# Side-chain swaps in a minibinder against a putative pterin-4-alpha-carbinolamine dehydratase

The target was a bacterial putative pterin-4-alpha-carbinolamine dehydratase.

Target sequence: MEKMKELDNNWIFEENSLKRNFMFEDFNEAFDFMQKIAIEAEKINHHPSWSNTYNKLEIILTTHDTGGISELDFKLAKKIDSIFINK

Starting binder: QRRISFSQRLDLELFFRILRFLRRMGVSEEEIRRFARRFRREKRKVGPGEPPPLLDMTFTAPPN

Computed backbone of the complex, before any changes:
């Protein structure tokens, strides 16, 4: 995917989804990050799938209507990258 | 369906923070009520001085 080059190198394309894993110092740091993403996700009405285990977080982005990746998935991934850098 | 899962020890403060997050993510009130009932049951099993209960939880939300 040519647009993958616009994302952080830790995003992978797998199972028709964009996936990235994050690790924080503790749950509070991970959850604070998730809450910031949720605000941006609500603004565009496009939400991730989330898997949080303590200080670890996996984010999975896909568009079910298309059965794959849409421009909204990339838009949200870029927002997530920005939030992570500025945290 | 989108999936949201947590694996974490939940005290009362964290329970409410997660509850609010799940509502924002579009998790149904039915699933929210089941989560609340489960948390109350598990909290009841934990005595003074013991760590908060560990819950492994998975929720669904409407698709994109």

All structures and changes in binding described here were computed, not measured.

## F6Y/I18P/F21R

The F6Y/I18P/F21R mutant had greatly reduced predicted binding compared with the starting design. The binder's Phe6, on its first strand, and Ile18 and Phe21, on its first helix, had all met target Phe31, and the mutant could not be placed reliably. Proline in a helix and charge against a hydrophobic surface were both plausible culprits.

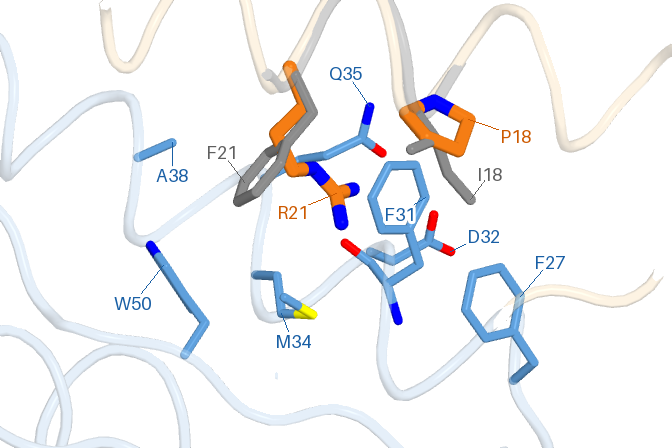
F21R and I18P overlaid on the earlier pose near target Phe27, Phe31 and Trp50, with old side chains gray, new ones orange and target residues blue. In every panel, a dashed line is a polar contact in that particular model; the text counts only contacts that most of the models share.

## M25L

M25L left predicted binding essentially unchanged. On the helix, Met25 had touched target Ala38 and Trp50, whereas leucine reached only Trp50, suggesting that the Ala38 contact was dispensable. The starting design remained the running best.

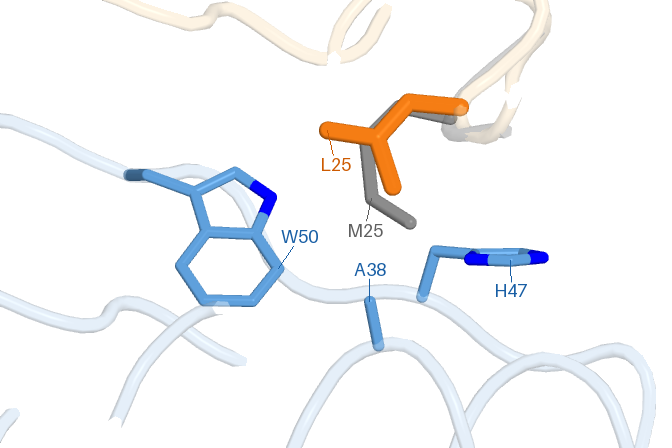
M25L beside target Ala38, His47 and Trp50.

## F6W

Predicted binding was sharply reduced by F6W. Tryptophan kept phenylalanine's contacts with target Phe27, Phe31, Met34 and Asn52, and even added a hydrogen bond to Asn52. The contacts did not explain the loss, though the larger ring may have fitted poorly.

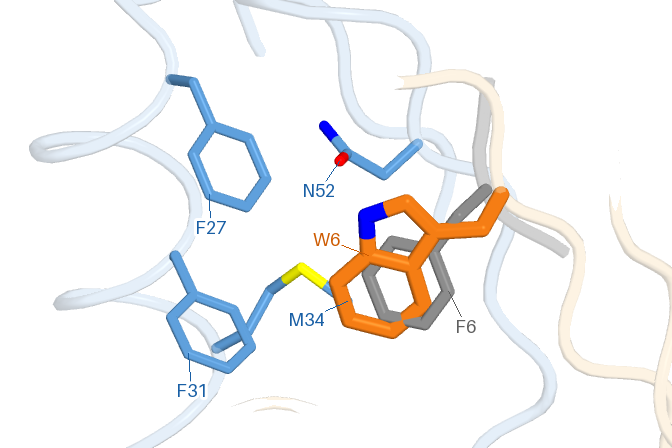
F6W among target Phe27, Phe31, Met34 and Asn52.

## F21R

On its own, F21R greatly reduced predicted binding. Phe21 had rested against target Phe31, Met34, Ala38 and Trp50, and with arginine no convincing complex emerged. This nonpolar patch probably could not compensate for burying a charge.

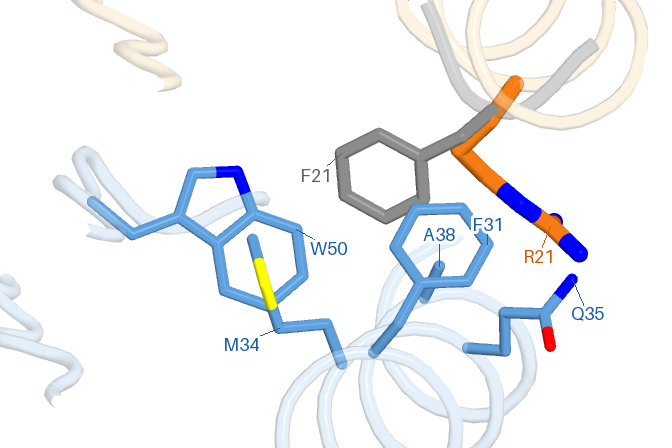
F21R with target Phe31, Met34, Ala38 and Trp50.

## R3T/S7Q/N64Q

With R3T/S7Q/N64Q, predicted binding was much reduced. The binder's Arg3 and Ser7 had paired backbone to backbone with the target stretch from Trp50 to Tyr54. Neither replacement held a lasting contact, and the binder shifted, although Gln64 kept most of the C-terminal interactions. Disrupted strand pairing seemed the likely cause, but no single swap could be blamed.

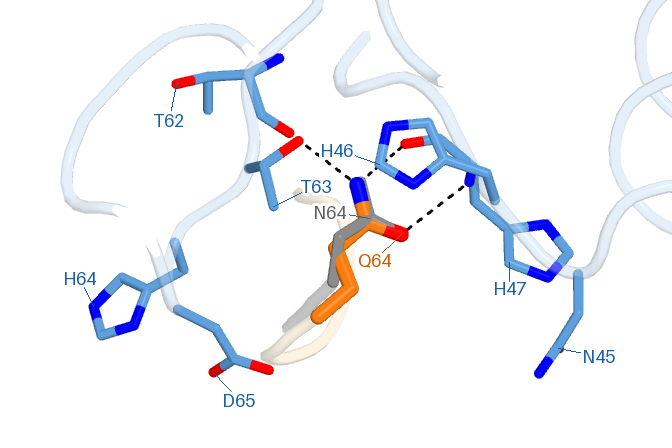
N64Q beside target His46, His47, Thr62, His64 and Asp65.

## L14I

L14I improved predicted binding, and this mutant became the running best. Both side chains reached from the helix to target Phe27. Nearby, binder Ile18 gained a contact with Phe27 as binder Phe6 lost its own, and binder Gln8 picked up target Tyr54. The benefit may have come from this repacking.

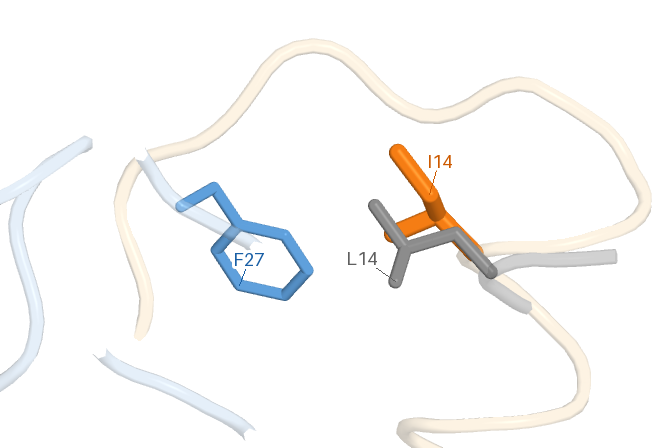
L14I next to target Phe27.

## I4W/L54V/N64D

Combining I4W, L54V and N64D strongly reduced predicted binding. On the first strand, Ile4 had touched only target Trp50; tryptophan also reached target Phe31 and Met34, apparently displacing binder Phe6 from both. On the second strand, the shorter Val54 only grazed target Tyr54. Asp64 hydrogen-bonded to target His46 and His47 but lost asparagine's backbone links to target Thr62, His64 and Asp65. Any of these changes could have contributed.

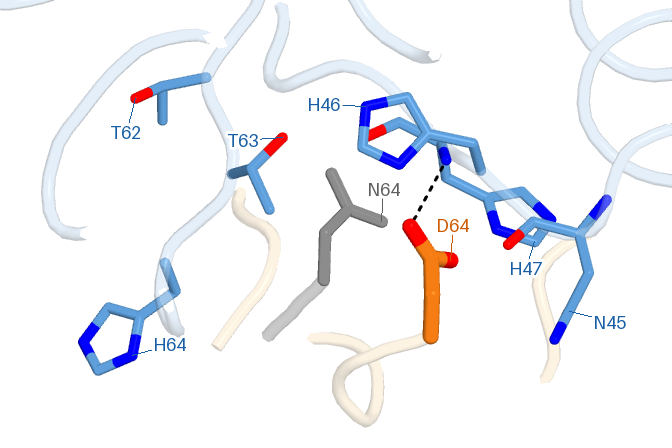
N64D near target Asn45, His46, His47 and His64.

## Q8M/R9T/P63L

Predicted binding was greatly reduced in the Q8M/R9T/P63L mutant. On the first strand, Met8 retained target Phe27 but lost glutamine's contact with target Tyr54, while Thr9 brushed both where arginine had made no stable contact. Leu63, like proline, lay against target His64. Hydrogen bonds rearranged at both binder termini, but nothing clearly accounted for so large a loss.

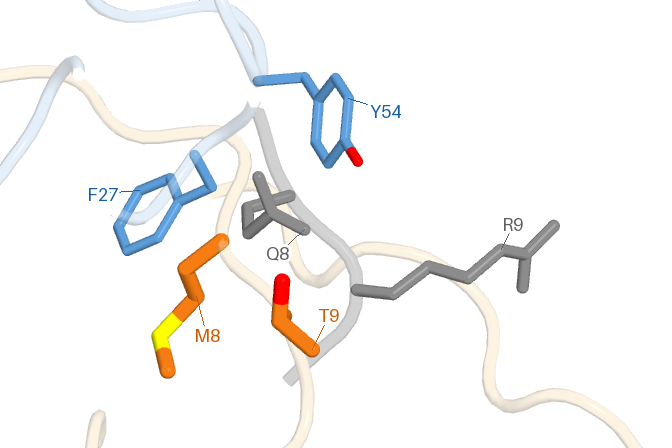
Q8M and R9T with target Phe27 and Tyr54.

## M25Q

The single swap M25Q severely reduced predicted binding. In the running best, Met25 lay against target Ala38, His47 and Trp50; with glutamine, the binder's position became uncertain. Since leucine had been tolerated earlier, the added polarity may have been costly in this background.

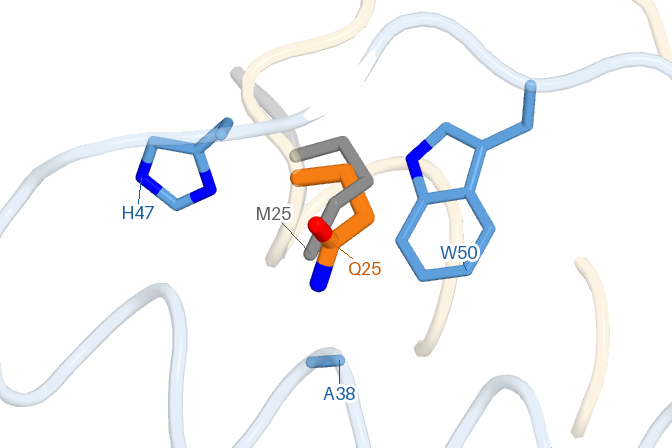
M25Q near target Ala38, His47 and Trp50.

## S5R/S7E/M25Q

Together, S5R, S7E and M25Q improved predicted binding, and they joined L14I in the running best. Arg5 preserved serine's backbone pairing with target Trp50 and Asn52 and added hydrogen bonds to target Ser51 and Thr53, whose hydroxyls suit a long donor side chain. Glu7 made the same contacts as Ser7. Gln25 now touched target Trp50 and hydrogen-bonded to it. A swap that had been damaging alone was thus accommodated, perhaps because the strand was better anchored.

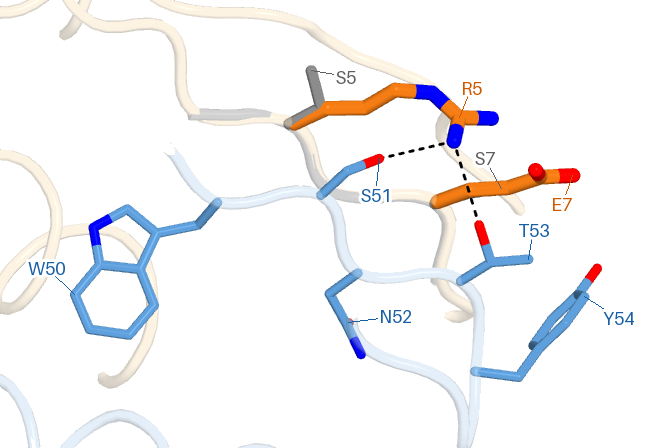
S5R and S7E along target residues Trp50 to Tyr54.

## R2Q/R5S/F21P

R2Q/R5S/F21P reduced predicted binding drastically. Binder Arg2 had engaged target His47 and Pro48, Arg5 the target strand, and Phe21 the hydrophobic patch. The mutant had no trustworthy placement. Proline removed an aromatic ring and probably distorted the helix, but its effect could not be separated from the others.

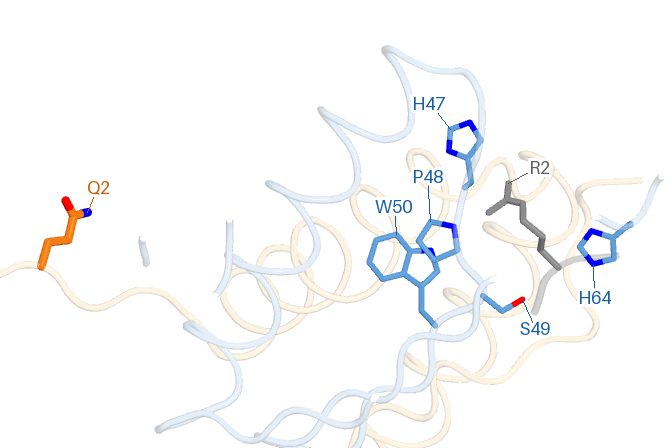
R2Q superimposed on the earlier pose near target His47, Pro48 and His64.

## R3Q

Predicted binding was about the same after R3Q, which was not carried forward. Glutamine reproduced arginine's hydrogen bonds to target Ser49 and Trp50. These used the binder's backbone, which probably explained why the charge was dispensable.

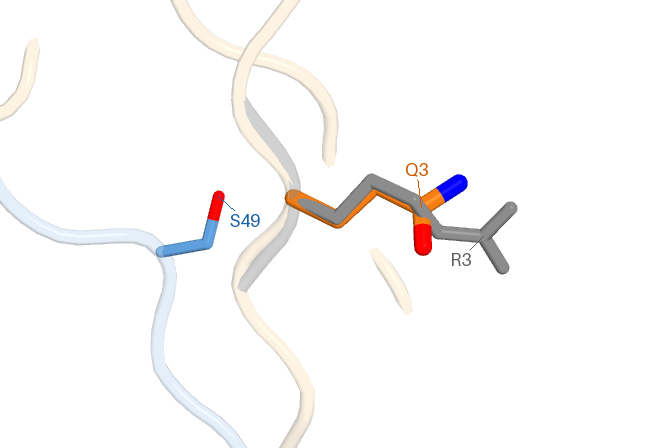
R3Q beside target Ser49.

## R5H

R5H made no appreciable difference to predicted binding, so Arg5 stayed. Histidine maintained the strand pairing and the hydrogen bond to target Ser51 but lost the one to target Thr53, which therefore seemed unnecessary.

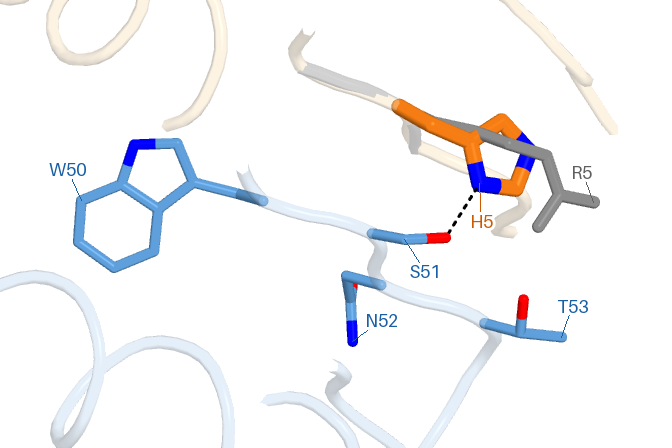
R5H with target Trp50, Ser51, Asn52 and Thr53.

## F21M

The F21M mutant showed reduced predicted binding. Methionine still met target Phe31 and Met34, but exchanged target Trp50 for Gln35, and binder Gln25 lost its hydrogen bond to Trp50. A flexible hydrophobic chain appeared to be only a partial substitute for the ring.

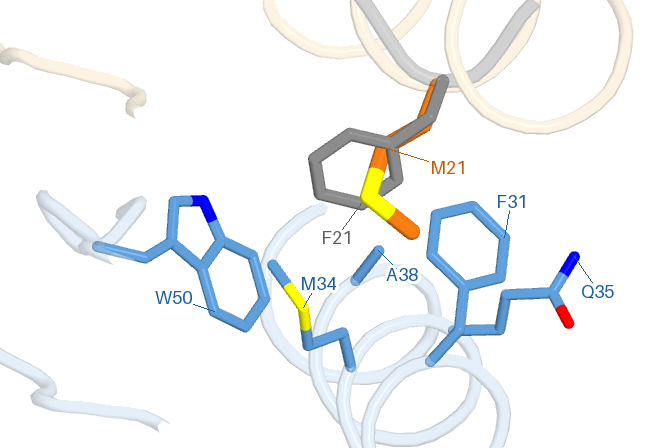
F21M among target Phe31, Met34, Gln35 and Trp50.

## I14Q

After I14Q, predicted binding was effectively unchanged, and Ile14 was retained. Glutamine still leaned on target Phe27. Binder Arg17 regained a hydrogen bond to target Gln35, while binder Arg5 lost its bond to target Thr53. This tolerance argued against a need for branching or hydrophobicity at position 14.

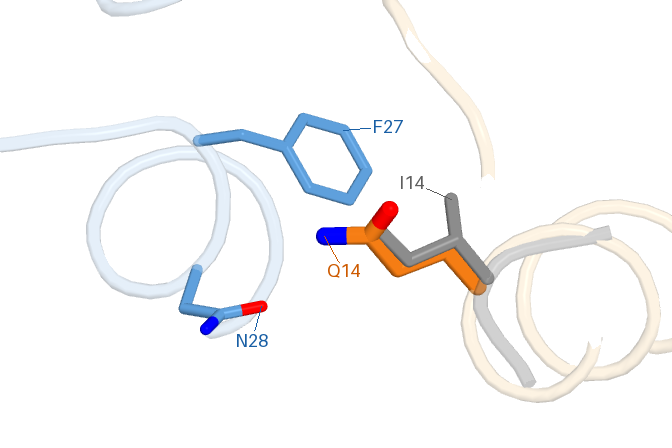
I14Q near target Phe27 and Asn28.

## R5S

The reversion R5S heavily reduced predicted binding. Without arginine, which had bonded to target Ser51 and Thr53, no dependable complex was obtained. Serine had sufficed alongside Ser7 and Met25, so the need for a larger polar residue here seemed to depend on the background. Notably, every mutant combining Ser5 with Gln25 had fared badly.

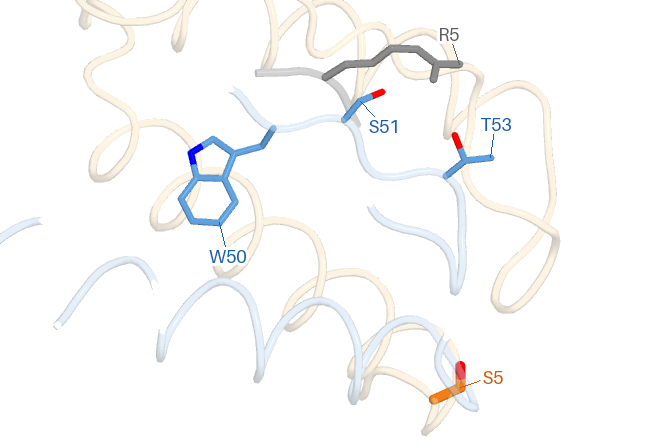
R5S overlaid on the earlier pose beside target Trp50, Ser51 and Thr53.

## R5L/E7M/F21R

For R5L/E7M/F21R, predicted binding was greatly reduced. Binder Arg5 and Glu7 had paired with the target strand and Phe21 had covered the hydrophobic patch, but the mutant could not be positioned with confidence. F21R had already been damaging alone, and leucine's inability to form side-chain hydrogen bonds may have added to the loss.

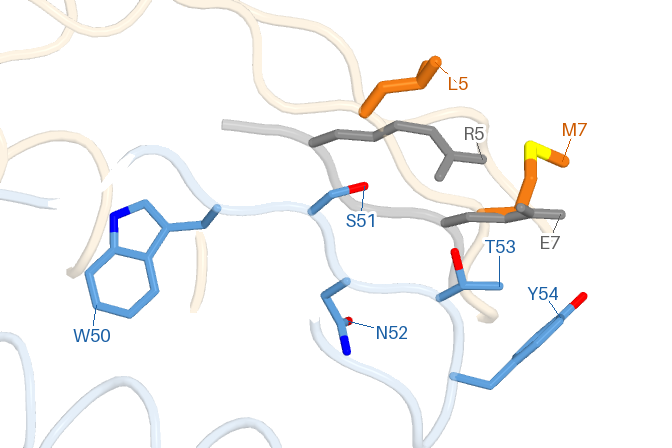
R5L and E7M superimposed on the earlier pose along target Trp50 to Tyr54.

## The resulting design

The best design overall carried S5R/S7E/L14I/M25Q, and its predicted binding was greatly improved over the start, with a confidently modelled interface.

Final binder: QRRIRFEQRLDLEIFFRILRFLRRQGVSEEEIRRFARRFRREKRKVGPGEPPPLLDMTFTAPPN

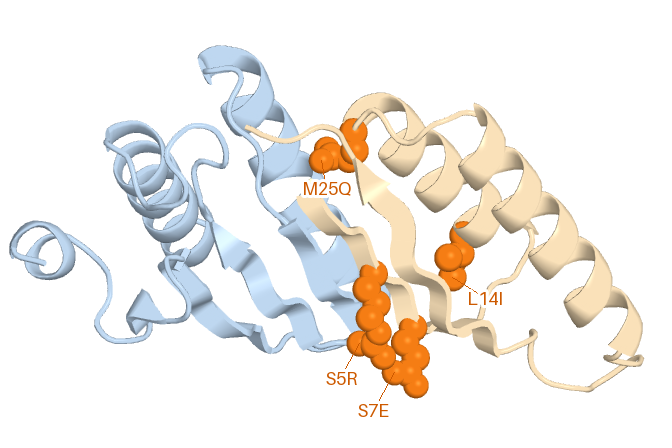
The final complex, with the target pale blue, the binder pale orange and side chains that differ from the start as orange spheres.

## What this target wants from a binder

The predictions favored a binder strand paired, through the backbone at positions 3, 5 and 7, with target Trp50 to Tyr54. Position 3 accepted arginine or glutamine. With Glu7 and Gln25 present, position 5 did best with arginine or histidine, both bonding to target Ser51. Binder Asn64 tied the C-terminus to the target loops around His47 and His64, and binder Arg17 formed a salt bridge with target Asp32, though neither was tested alone.

Against target Phe31 and Met34, the predictions preferred phenylalanine at binder positions 6 and 21, while position 14 could meet target Phe27 with isoleucine or glutamine. They disfavored tryptophan at 6, arginine or, less severely, methionine at 21, and Gln25 combined with Ser5. Helix prolines also looked best avoided, although they appeared only alongside other damaging swaps.